# Editing a nanobody against a secreted protein

An isoleucine at the end of a strand stands out on this target, a secreted protein whose sequence here may be just one domain. The starting nanobody gathers tryptophan, valine and tyrosine around it, and also reaches a nearby helix and a glycine-rich loop. None of these binders has been made or tested; their structures and binding effects are all predictions.

Target sequence: MKHARIGLVALTMALGLTACGGKPSSDNAKEAFVRLLQDSGAGQVTDVQNFELTGCVEAEGVDGYRCDTRGKVAIDIGGRQVPIPVSKNLRYAKSDGTWRAYAK

Starting nanobody: QVQLQESGGGLVQPGGSLRLSCAASGFTLSDYVVSWVRQAPGEGREWVSVIDRGEIYTYYVDSVKGRFTIARDNVKNTLYLLMDSLKSDDTAVYYCAKGDSISSSNIFDYWGQGTQVTVSS

Modelled complex:
Amino acid sequence: MKHARIGLVALTMALGLTACGGKPSSDNAKEAFVRLLQDSGAGQVTDVQNFELTGCVEAEGVDGYRCDTRGKVAIDIGGRQVPIPVSKNLRYAKSDGTWRAYAK
Amino acid sequence: QVQLQESGGGLVQPGGSLRLSCAASGFTLSDYVVSWVRQAPGEGREWVSVIDRGEIYTYYVDSVKGRFTIARDNVKNTLYLLMDSLKSDDTAVYYCAKGDSISSSNIFDYWGQGTQVTVSS
């Protein structure tokens, strides 16, 4: 004889989306920016003056936020510490619990 | 073998423009911090401009800010220095220099032969 197949499957809304990782804090962005500079050949970066993080928007097609990043960084050029102003739109994304900065 | 070949120098009048080129071979230019360095007769070396691997920062010595532009073409493996509004004080031999891939920017381990820029009326 025929069967009754009424299974009640609760429609589970996927609320597991992290609705906001949120943009990085200024301190986390500064740390990520310093790491990016050192990885790009700046050597040891011991100070970033006037660090500003503004204009954060969600990155398109990739994780994280693109933010306007400004600061003045002391970098060793030819044996001299030179304060260099940096103004870059950078992507900040959290990886392994740590914020990282990317030029793309 | 690693080679850096500068070109594009010459004699130009004050207010003129030049584009210097530095063709790299034997290595990938974008893996290194690269710079333009100039030396006038009887003077020490002066770092004119530096560009890092990721183009996160760009350095210019104060005397050339707003007049010179460093650029890197990764397809042609070539570094450029675009020089506008040239002054007699810009007269020097210009060298392209390659940094260490992982050390500080103050260690430049290979240099080209240089190209002469002369700004004179």

Numbering runs sequentially along each chain, without an antibody scheme. That isoleucine is target Ile77, met by the binder's framework Trp47 and by Val50 and Tyr59 of CDR2, the second binding loop. CDR2 also covers the target helix around Leu36 and Ser40, while CDR1 touches target Gly41 and CDR3 meets target Asp76.

Each mutant is built from the best design so far, called the reference, and compared with it. Edits are always in the binder.

## Tyr59→Arg and Asn106→Arg

Is the nanobody a better or worse binder with arginine at both positions?

Result: It is predicted to bind far worse.

In the reference, Tyr59 lies against target Ile77, Val82 and Ile84, and CDR3's Asn106 hydrogen-bonds to target Asp76. The mutant cannot be placed reliably. A charge probably suits that hydrophobic patch poorly, though either edit could be responsible.

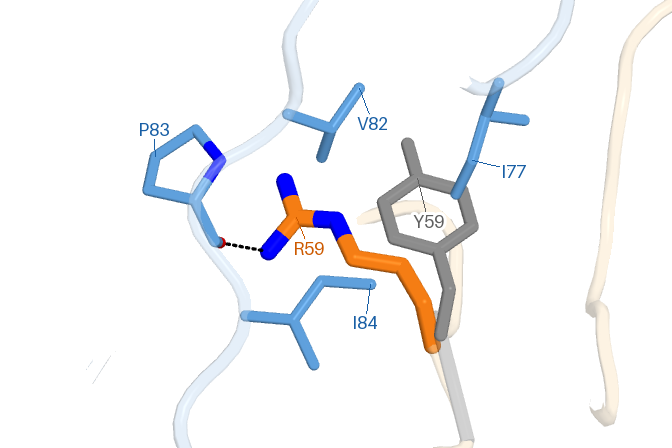
Tyr59→Arg near target Ile77, Val82 and Ile84, with the old side chain gray, the new one orange and target residues blue. The close-ups each come from a single predicted structure, whose polar contacts are dashed; the text goes by what most predictions agree on, which may be fewer bonds.

## Arg53→Asn

What happens to affinity when Arg53→Asn enters CDR2?

Result: Predicted affinity falls.

Arg53 hydrogen-bonds to the backbone of target Asp39 and pairs backbone to backbone with target Ser40. Asparagine still touches that serine but loses both bonds. Binder Asp52 gains its own bond to the serine, apparently too little compensation.

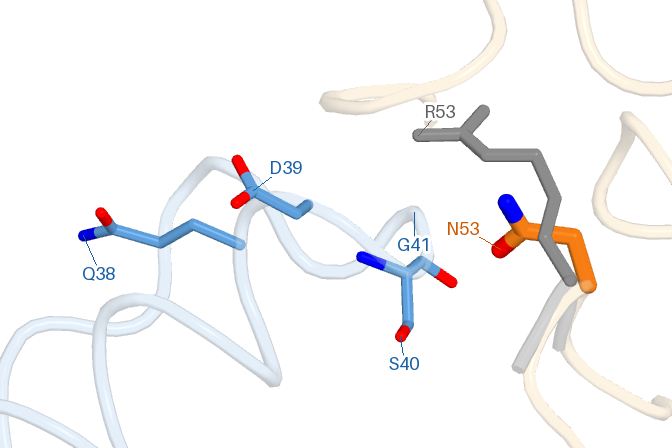
Arg53→Asn beside target Asp39 and Ser40.

## Ser105→Tyr

Does Ser105→Tyr in CDR3 improve binding?

Result: No, modelled binding is much worse.

The serine's hydrogen bond to the backbone of target Asp76 disappears, and tyrosine rests against target Gly41 instead. The ring may be too bulky for a position so close to the target's main chain.

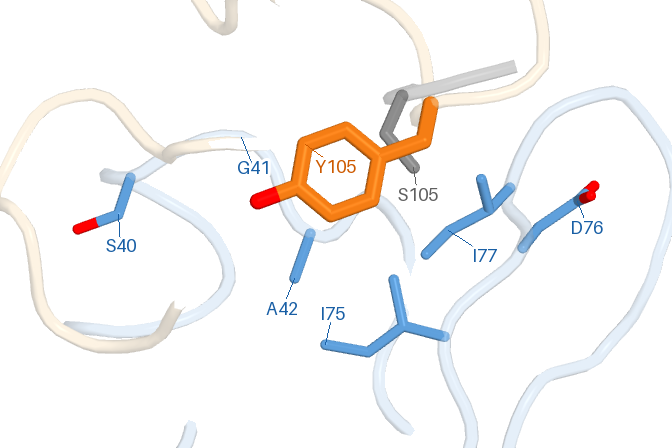
Ser105→Tyr among target Gly41, Asp76 and Ile77.

## Asn106→Ser

What affinity change is expected from Asn106→Ser?

Result: None to speak of, so the reference stays.

Serine gives up the hydrogen bond to target Asp76 but remains against it, and gains a backbone bond with target Gly79. The exchange looks roughly even.

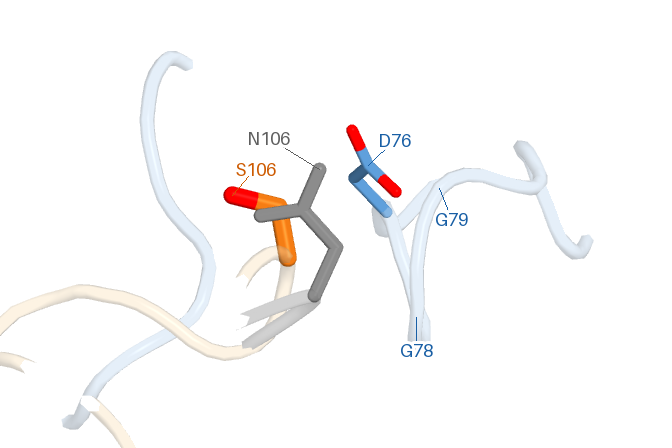
Asn106→Ser beside target Asp76, Gly78 and Gly79.

## Asn106→Asp and Ile107→Phe

After these CDR3 edits, how does the mutant compare with the reference?

Result: It is predicted to bind worse.

Position 106 lets go of target Asp76, plausibly because two negative charges repel. Position 107 has no lasting contact before or after. The pose shifts, separating binder Val50 from target Ile77, while binder Ile102 gains a backbone bond with target Gly41.

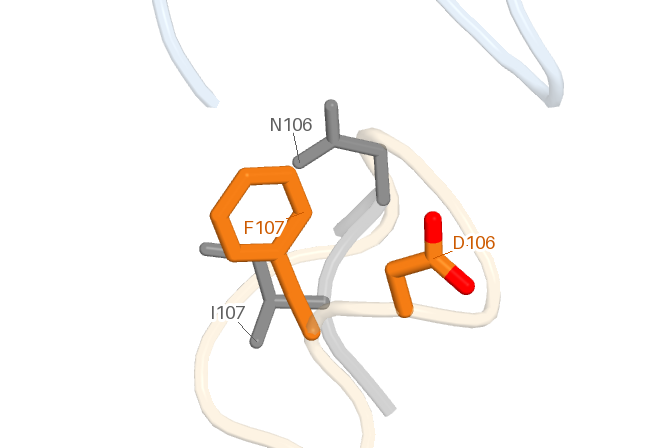
Asn106→Asp and Ile107→Phe, with the old binder overlaid on the new pose.

## Ile56→Asn

What does Ile56→Asn in CDR2 do to binding?

Result: It severely impairs predicted binding.

Ile56 nestles against Leu36 and Leu37 on the target helix. With asparagine, no dependable pose emerges. The two side chains are similar in size, which suggests that polarity is the trouble beside these leucines.

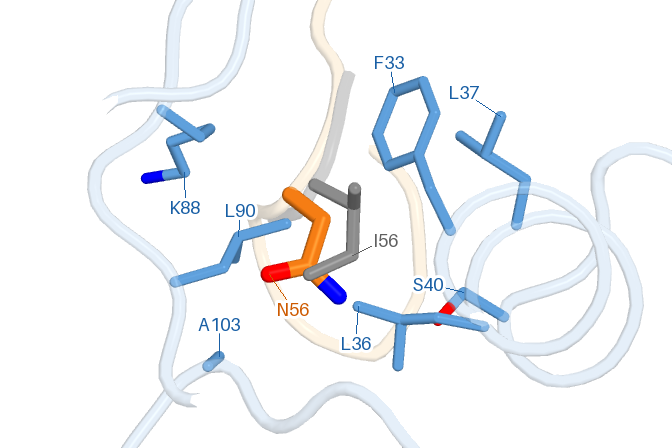
Ile56→Asn overlaid on the earlier pose, near target Phe33, Leu36 and Leu37.

## Asp52→Asn and Tyr57→Phe

Is the nanobody a better or worse binder after these CDR2 edits?

Result: It is predicted to be worse.

Asn52 adds a hydrogen bond to target Ser40, and Phe57 keeps tyrosine's contacts with target Ala42, Ile75 and Ile84. But the pose moves: binder Ile102 engages the target, while Val50 loses its packing against target Ile77, as does Asn106 against target Asp76. Those losses may outweigh the gains.

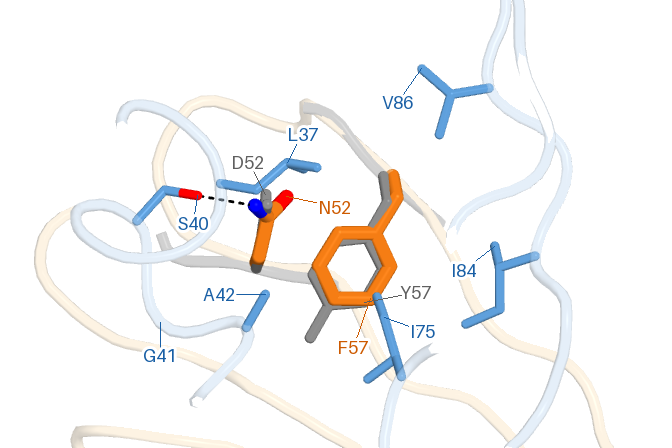
Tyr57→Phe and Asp52→Asn near target Ser40, Ala42, Ile75 and Ile84.

## Asp52→Asn and Tyr59→Phe

What happens to affinity when this pair is introduced?

Result: Computed affinity falls sharply.

In the reference, Asp52 touches target Ser40 and Tyr59 covers the patch around target Val82. The mutant has no trustworthy pose, so contacts cannot explain why such conservative edits cost so much.

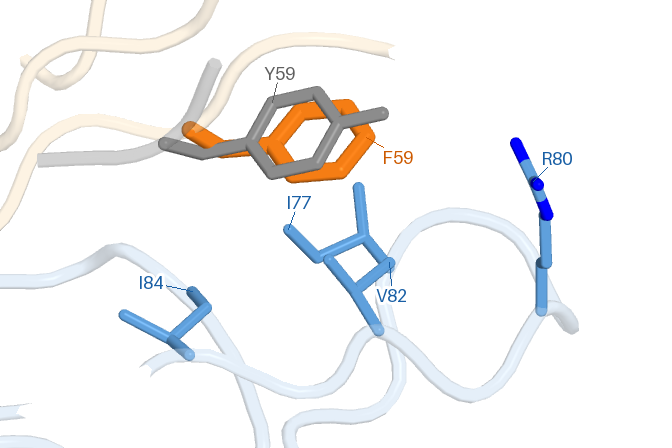
Tyr59→Phe near target Ile77, Arg80, Val82 and Ile84.

## Ser103→Tyr

Does Ser103→Tyr in CDR3 improve binding?

Result: No, it is predicted to be roughly neutral and is not kept.

Ser103 only grazes target Gly41. Tyr103 makes a backbone bond with target Gly43, and binder Tyr57 gains a bond to the backbone of target Gly41. Why these additions bring no benefit is unclear.

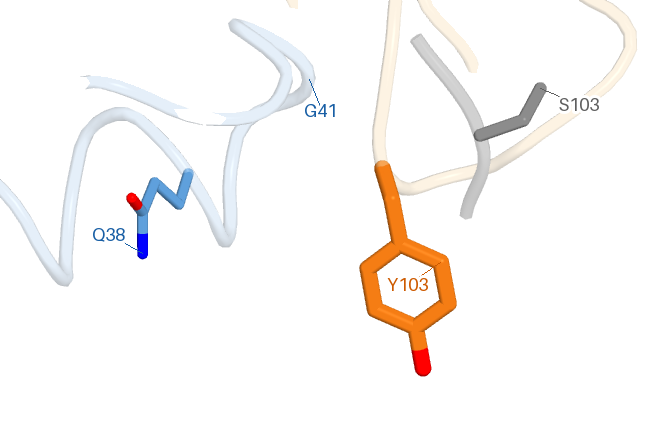
Ser103→Tyr beside target Gln38 and Gly41.

## Ile56→Gly

What affinity change is expected from Ile56→Gly?

Result: A large predicted decrease.

Glycine removes the side chain that covered target Leu36 and Leu37, and the binder finds no convincing placement. Together with the asparagine mutant, this suggests that the helix needs a hydrophobic partner here.

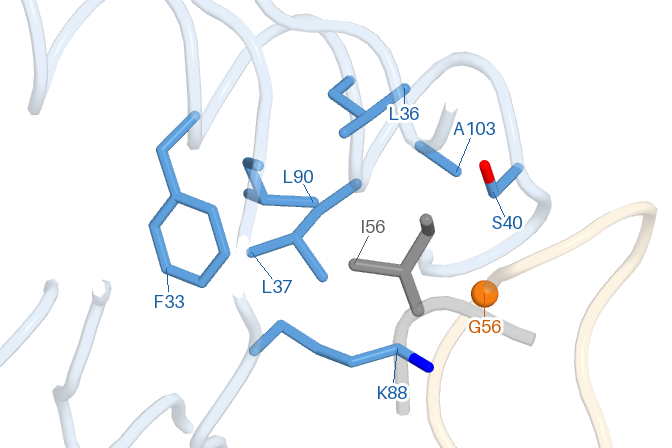
Ile56→Gly overlaid on the earlier pose, near target Phe33, Leu36 and Leu37.

## Ile102→Pro and Ser105→Ala

Following these CDR3 edits, how does binding compare with the reference?

Result: It is predicted to be better, and both edits carry forward.

Ala105 trades serine's bond to target Asp76 for backbone bonds with target Gly41 and Gly78, plus contact with target Ile77. Pro102 brushes the end of the target helix, where isoleucine had no steady contact. Binder Tyr57 and Ser103 also gain bonds to the target's glycine-rich loop. Proline may stiffen CDR3 while alanine fits closely, but their contributions cannot be separated.

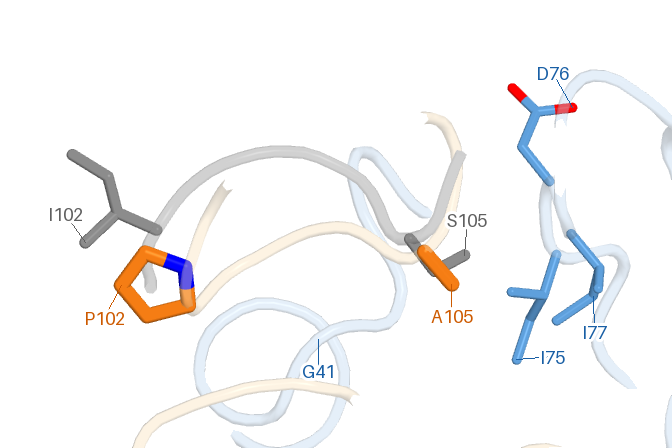
Ser105→Ala and Ile102→Pro near target Gly41, Asp76 and Ile77.

## Pro102→Glu and Asn106→Ser

What does this pair do to binding?

Result: It leaves modelled binding about the same, and neither edit is kept.

Glutamate skims target Asp39, Ser40 and Gly41 as proline did. Ser106 loses a side-chain bond to target Gly79 but keeps the backbone one, and binder Tyr57 loses its packing against target Gly41. Proline's rigidity therefore seems dispensable.

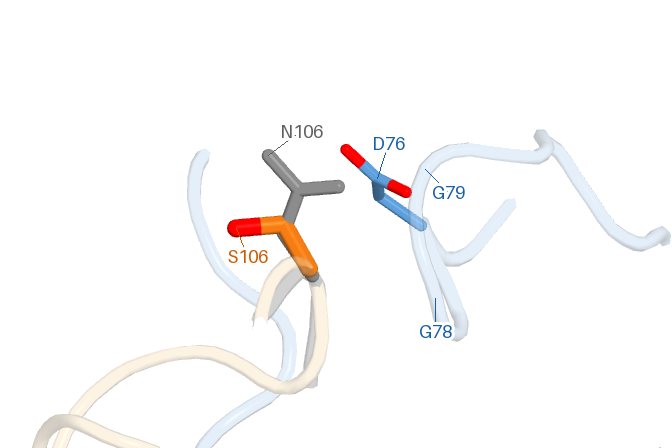
Asn106→Ser near target Asp76, Gly78 and Gly79.

## Asp52→Tyr and Glu55→Tyr

Is the nanobody a better or worse binder with these CDR2 tyrosines?

Result: It is predicted to bind far worse.

Asp52 sits against target Ser40, and the backbone of Glu55 bonds to target Lys88. The mutant yields no reliable pose. Crowding at position 52 or the loss of two negative charges could be responsible.

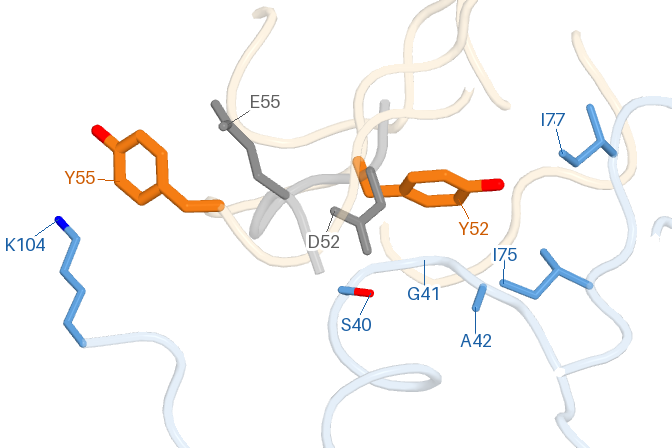
Asp52→Tyr and Glu55→Tyr with target Ser40, Gly41, Ile77 and Lys104.

## Tyr57→Trp

What happens to affinity when Tyr57→Trp is introduced?

Result: Predicted affinity rises, and this mutant becomes the reference.

Tryptophan keeps target Ala42, Ile75 and Ile84, reaches target Ile77, and hydrogen-bonds to target Ser40 in place of Gly41. Its larger ring probably bridges helix and strand more fully. Elsewhere, binder Pro102 gains target Ile77 and Gly78, while Ile56 loses target Leu37 and CDR3 loses backbone bonds to target Gly41 and Gly43.

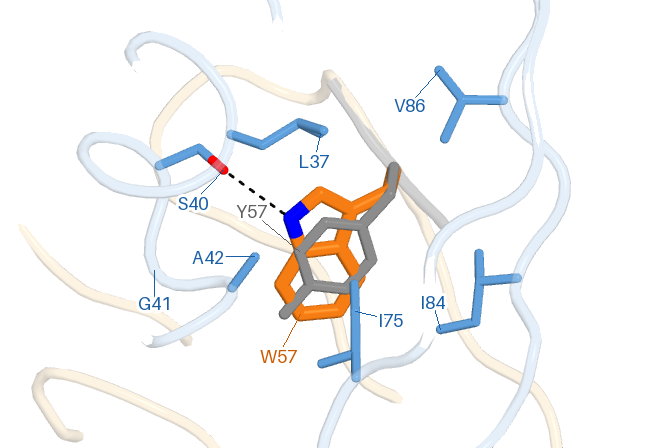
Tyr57→Trp among target Ser40, Ala42, Ile75 and Ile84.

## Glu55→Arg and Ile56→Leu

Do these neighboring CDR2 edits improve binding?

Result: No, they make computed binding worse.

Arg55 retains the backbone bond to target Lys88, and Leu56 extends from target Leu36 to Leu37 and Ser40. However, binder Trp57 and Pro102 both leave target Ile77, even as Ala105 gains it. That rearrangement, or a positive charge near the lysine, may explain the decline.

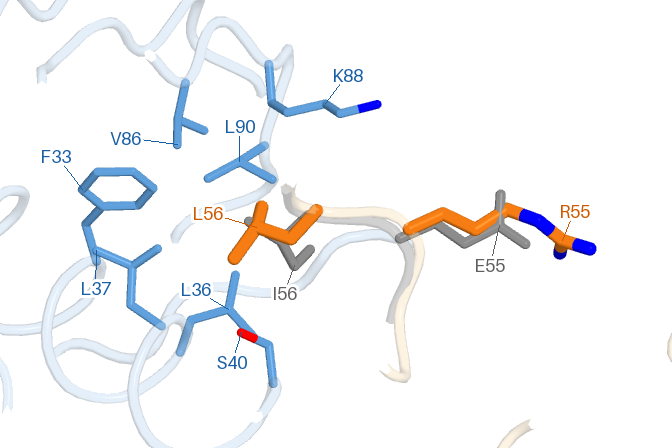
Ile56→Leu and Glu55→Arg near target Leu36, Leu37 and Lys88.

## Gly54→Phe and Ser103→Tyr

What affinity change is expected from these two aromatic edits?

Result: A predicted increase, and both join the reference.

Gly54 in CDR2 hardly reaches target Ala103, whereas phenylalanine lies along Leu36, Asp39 and Ser40 of the target helix. Tyr103 swaps serine's contacts with target Asp76 for a backbone bond with target Gly43. Binder Tyr59 gains a bond to target Arg80, and Ala105 bonds with target Gly41 and Gly78 as Pro102 withdraws. Covering the helix plausibly helps, but Tyr103's earlier neutral result came in a different design, so Phe54 cannot take sole credit.

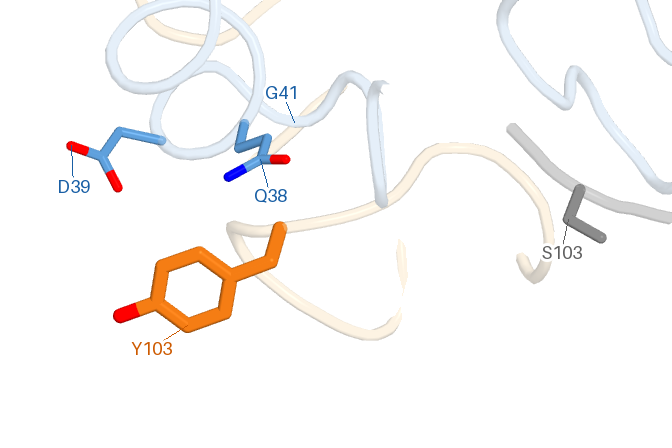
Ser103→Tyr near target Gln38, Asp39 and Gly41, with the old binder overlaid on the new pose.

## Thr58→Ile and Tyr59→Leu

After these CDR2 edits, how does the mutant compare with the reference?

Result: It is predicted to bind worse.

Leucine still covers target Ile77, Val82 and Ile84 but has no hydroxyl to bond with target Arg80. Position 58 loses its faint touch on target Ile84. Hydrophobicity alone may be insufficient at position 59.

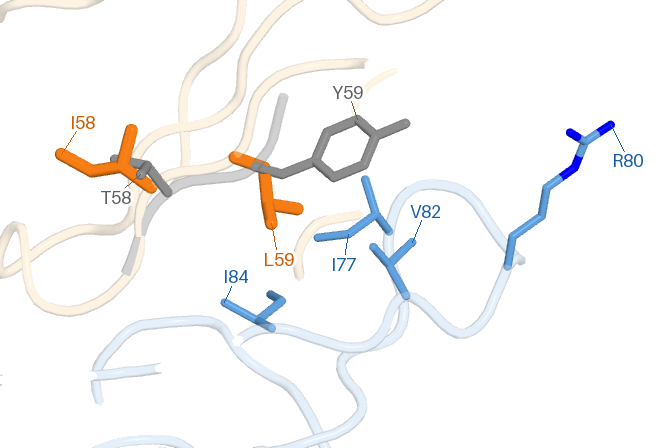
Tyr59→Leu and Thr58→Ile beside target Ile77, Arg80, Val82 and Ile84.

## Trp57→Tyr and Ala105→Gly

What do these smaller residues do to binding?

Result: They impair modelled binding.

Tyr57 touches target Ile84 but gives up target Ile77 and the bond to target Ser40. Gly105 loses alanine's backbone bonds with target Gly41 and Gly78, perhaps through added flexibility. Binder Tyr59 also releases target Arg80, and new CDR2 contacts with the helix apparently do not compensate.

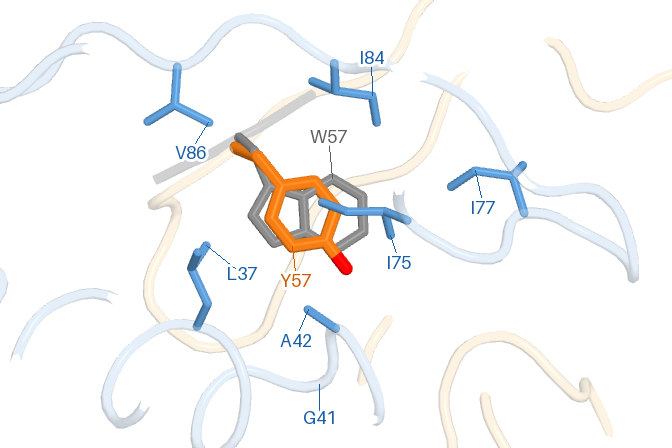
Trp57→Tyr among target Ala42, Ile75, Ile77 and Ile84.

## Asp52→Pro and Ile56→Val

Is the nanobody a better or worse binder after this pair?

Result: It is expected to bind worse.

Pro52 stays against target Ser40. Val56 keeps target Leu36 and exchanges target Ala103 for Leu37 and Leu90, but binder Phe54 slips off target Leu36. Proline may distort CDR2, though the contacts do not settle the cause.

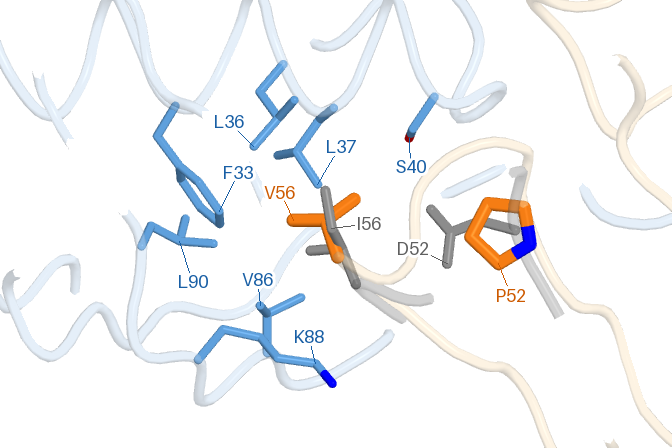
Ile56→Val and Asp52→Pro near target Leu36, Leu37, Ser40 and Leu90.

## What this target wants

The best design carries Gly54→Phe, Tyr57→Trp, Ile102→Pro, Ser103→Tyr and Ser105→Ala. It is predicted to bind far better than the start, with a confidently modelled interface.

Final nanobody: QVQLQESGGGLVQPGGSLRLSCAASGFTLSDYVVSWVRQAPGEGREWVSVIDRFEIWTYYVDSVKGRFTIARDNVKNTLYLLMDSLKSDDTAVYYCAKGDSPYSANIFDYWGQGTQVTVSS

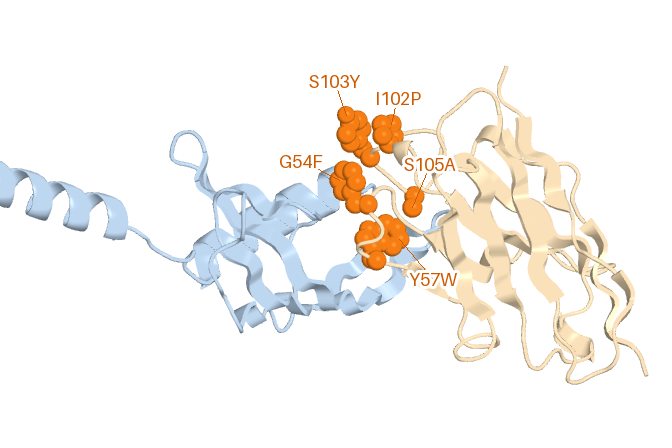
The final complex, with the target pale blue, the binder pale orange and side chains that differ from the start as orange spheres.

The predictions favor a hydrophobic, aromatic CDR2 spanning helix and strands. Binder Phe54 and Ile56 cover target Leu36, while Trp47, Val50, Trp57 and Tyr59 surround target Ile77. Rings that also hydrogen-bond do best at positions 57 and 59, reaching target Ser40 and Arg80 respectively. Binder Arg53 holds the end of the helix.

In CDR3, they favor backbone bonds to the target's glycines, with a small residue such as alanine at position 105. Binder positions 102, 103 and 106 appear more forgiving.

They argue against asparagine or glycine at binder position 56 and tyrosine at 105. Paired edits add more tentative warnings: avoid replacing Asp52, Glu55 or Tyr59, putting glycine at 105, or placing a negative charge at 106, opposite the target's Asp76.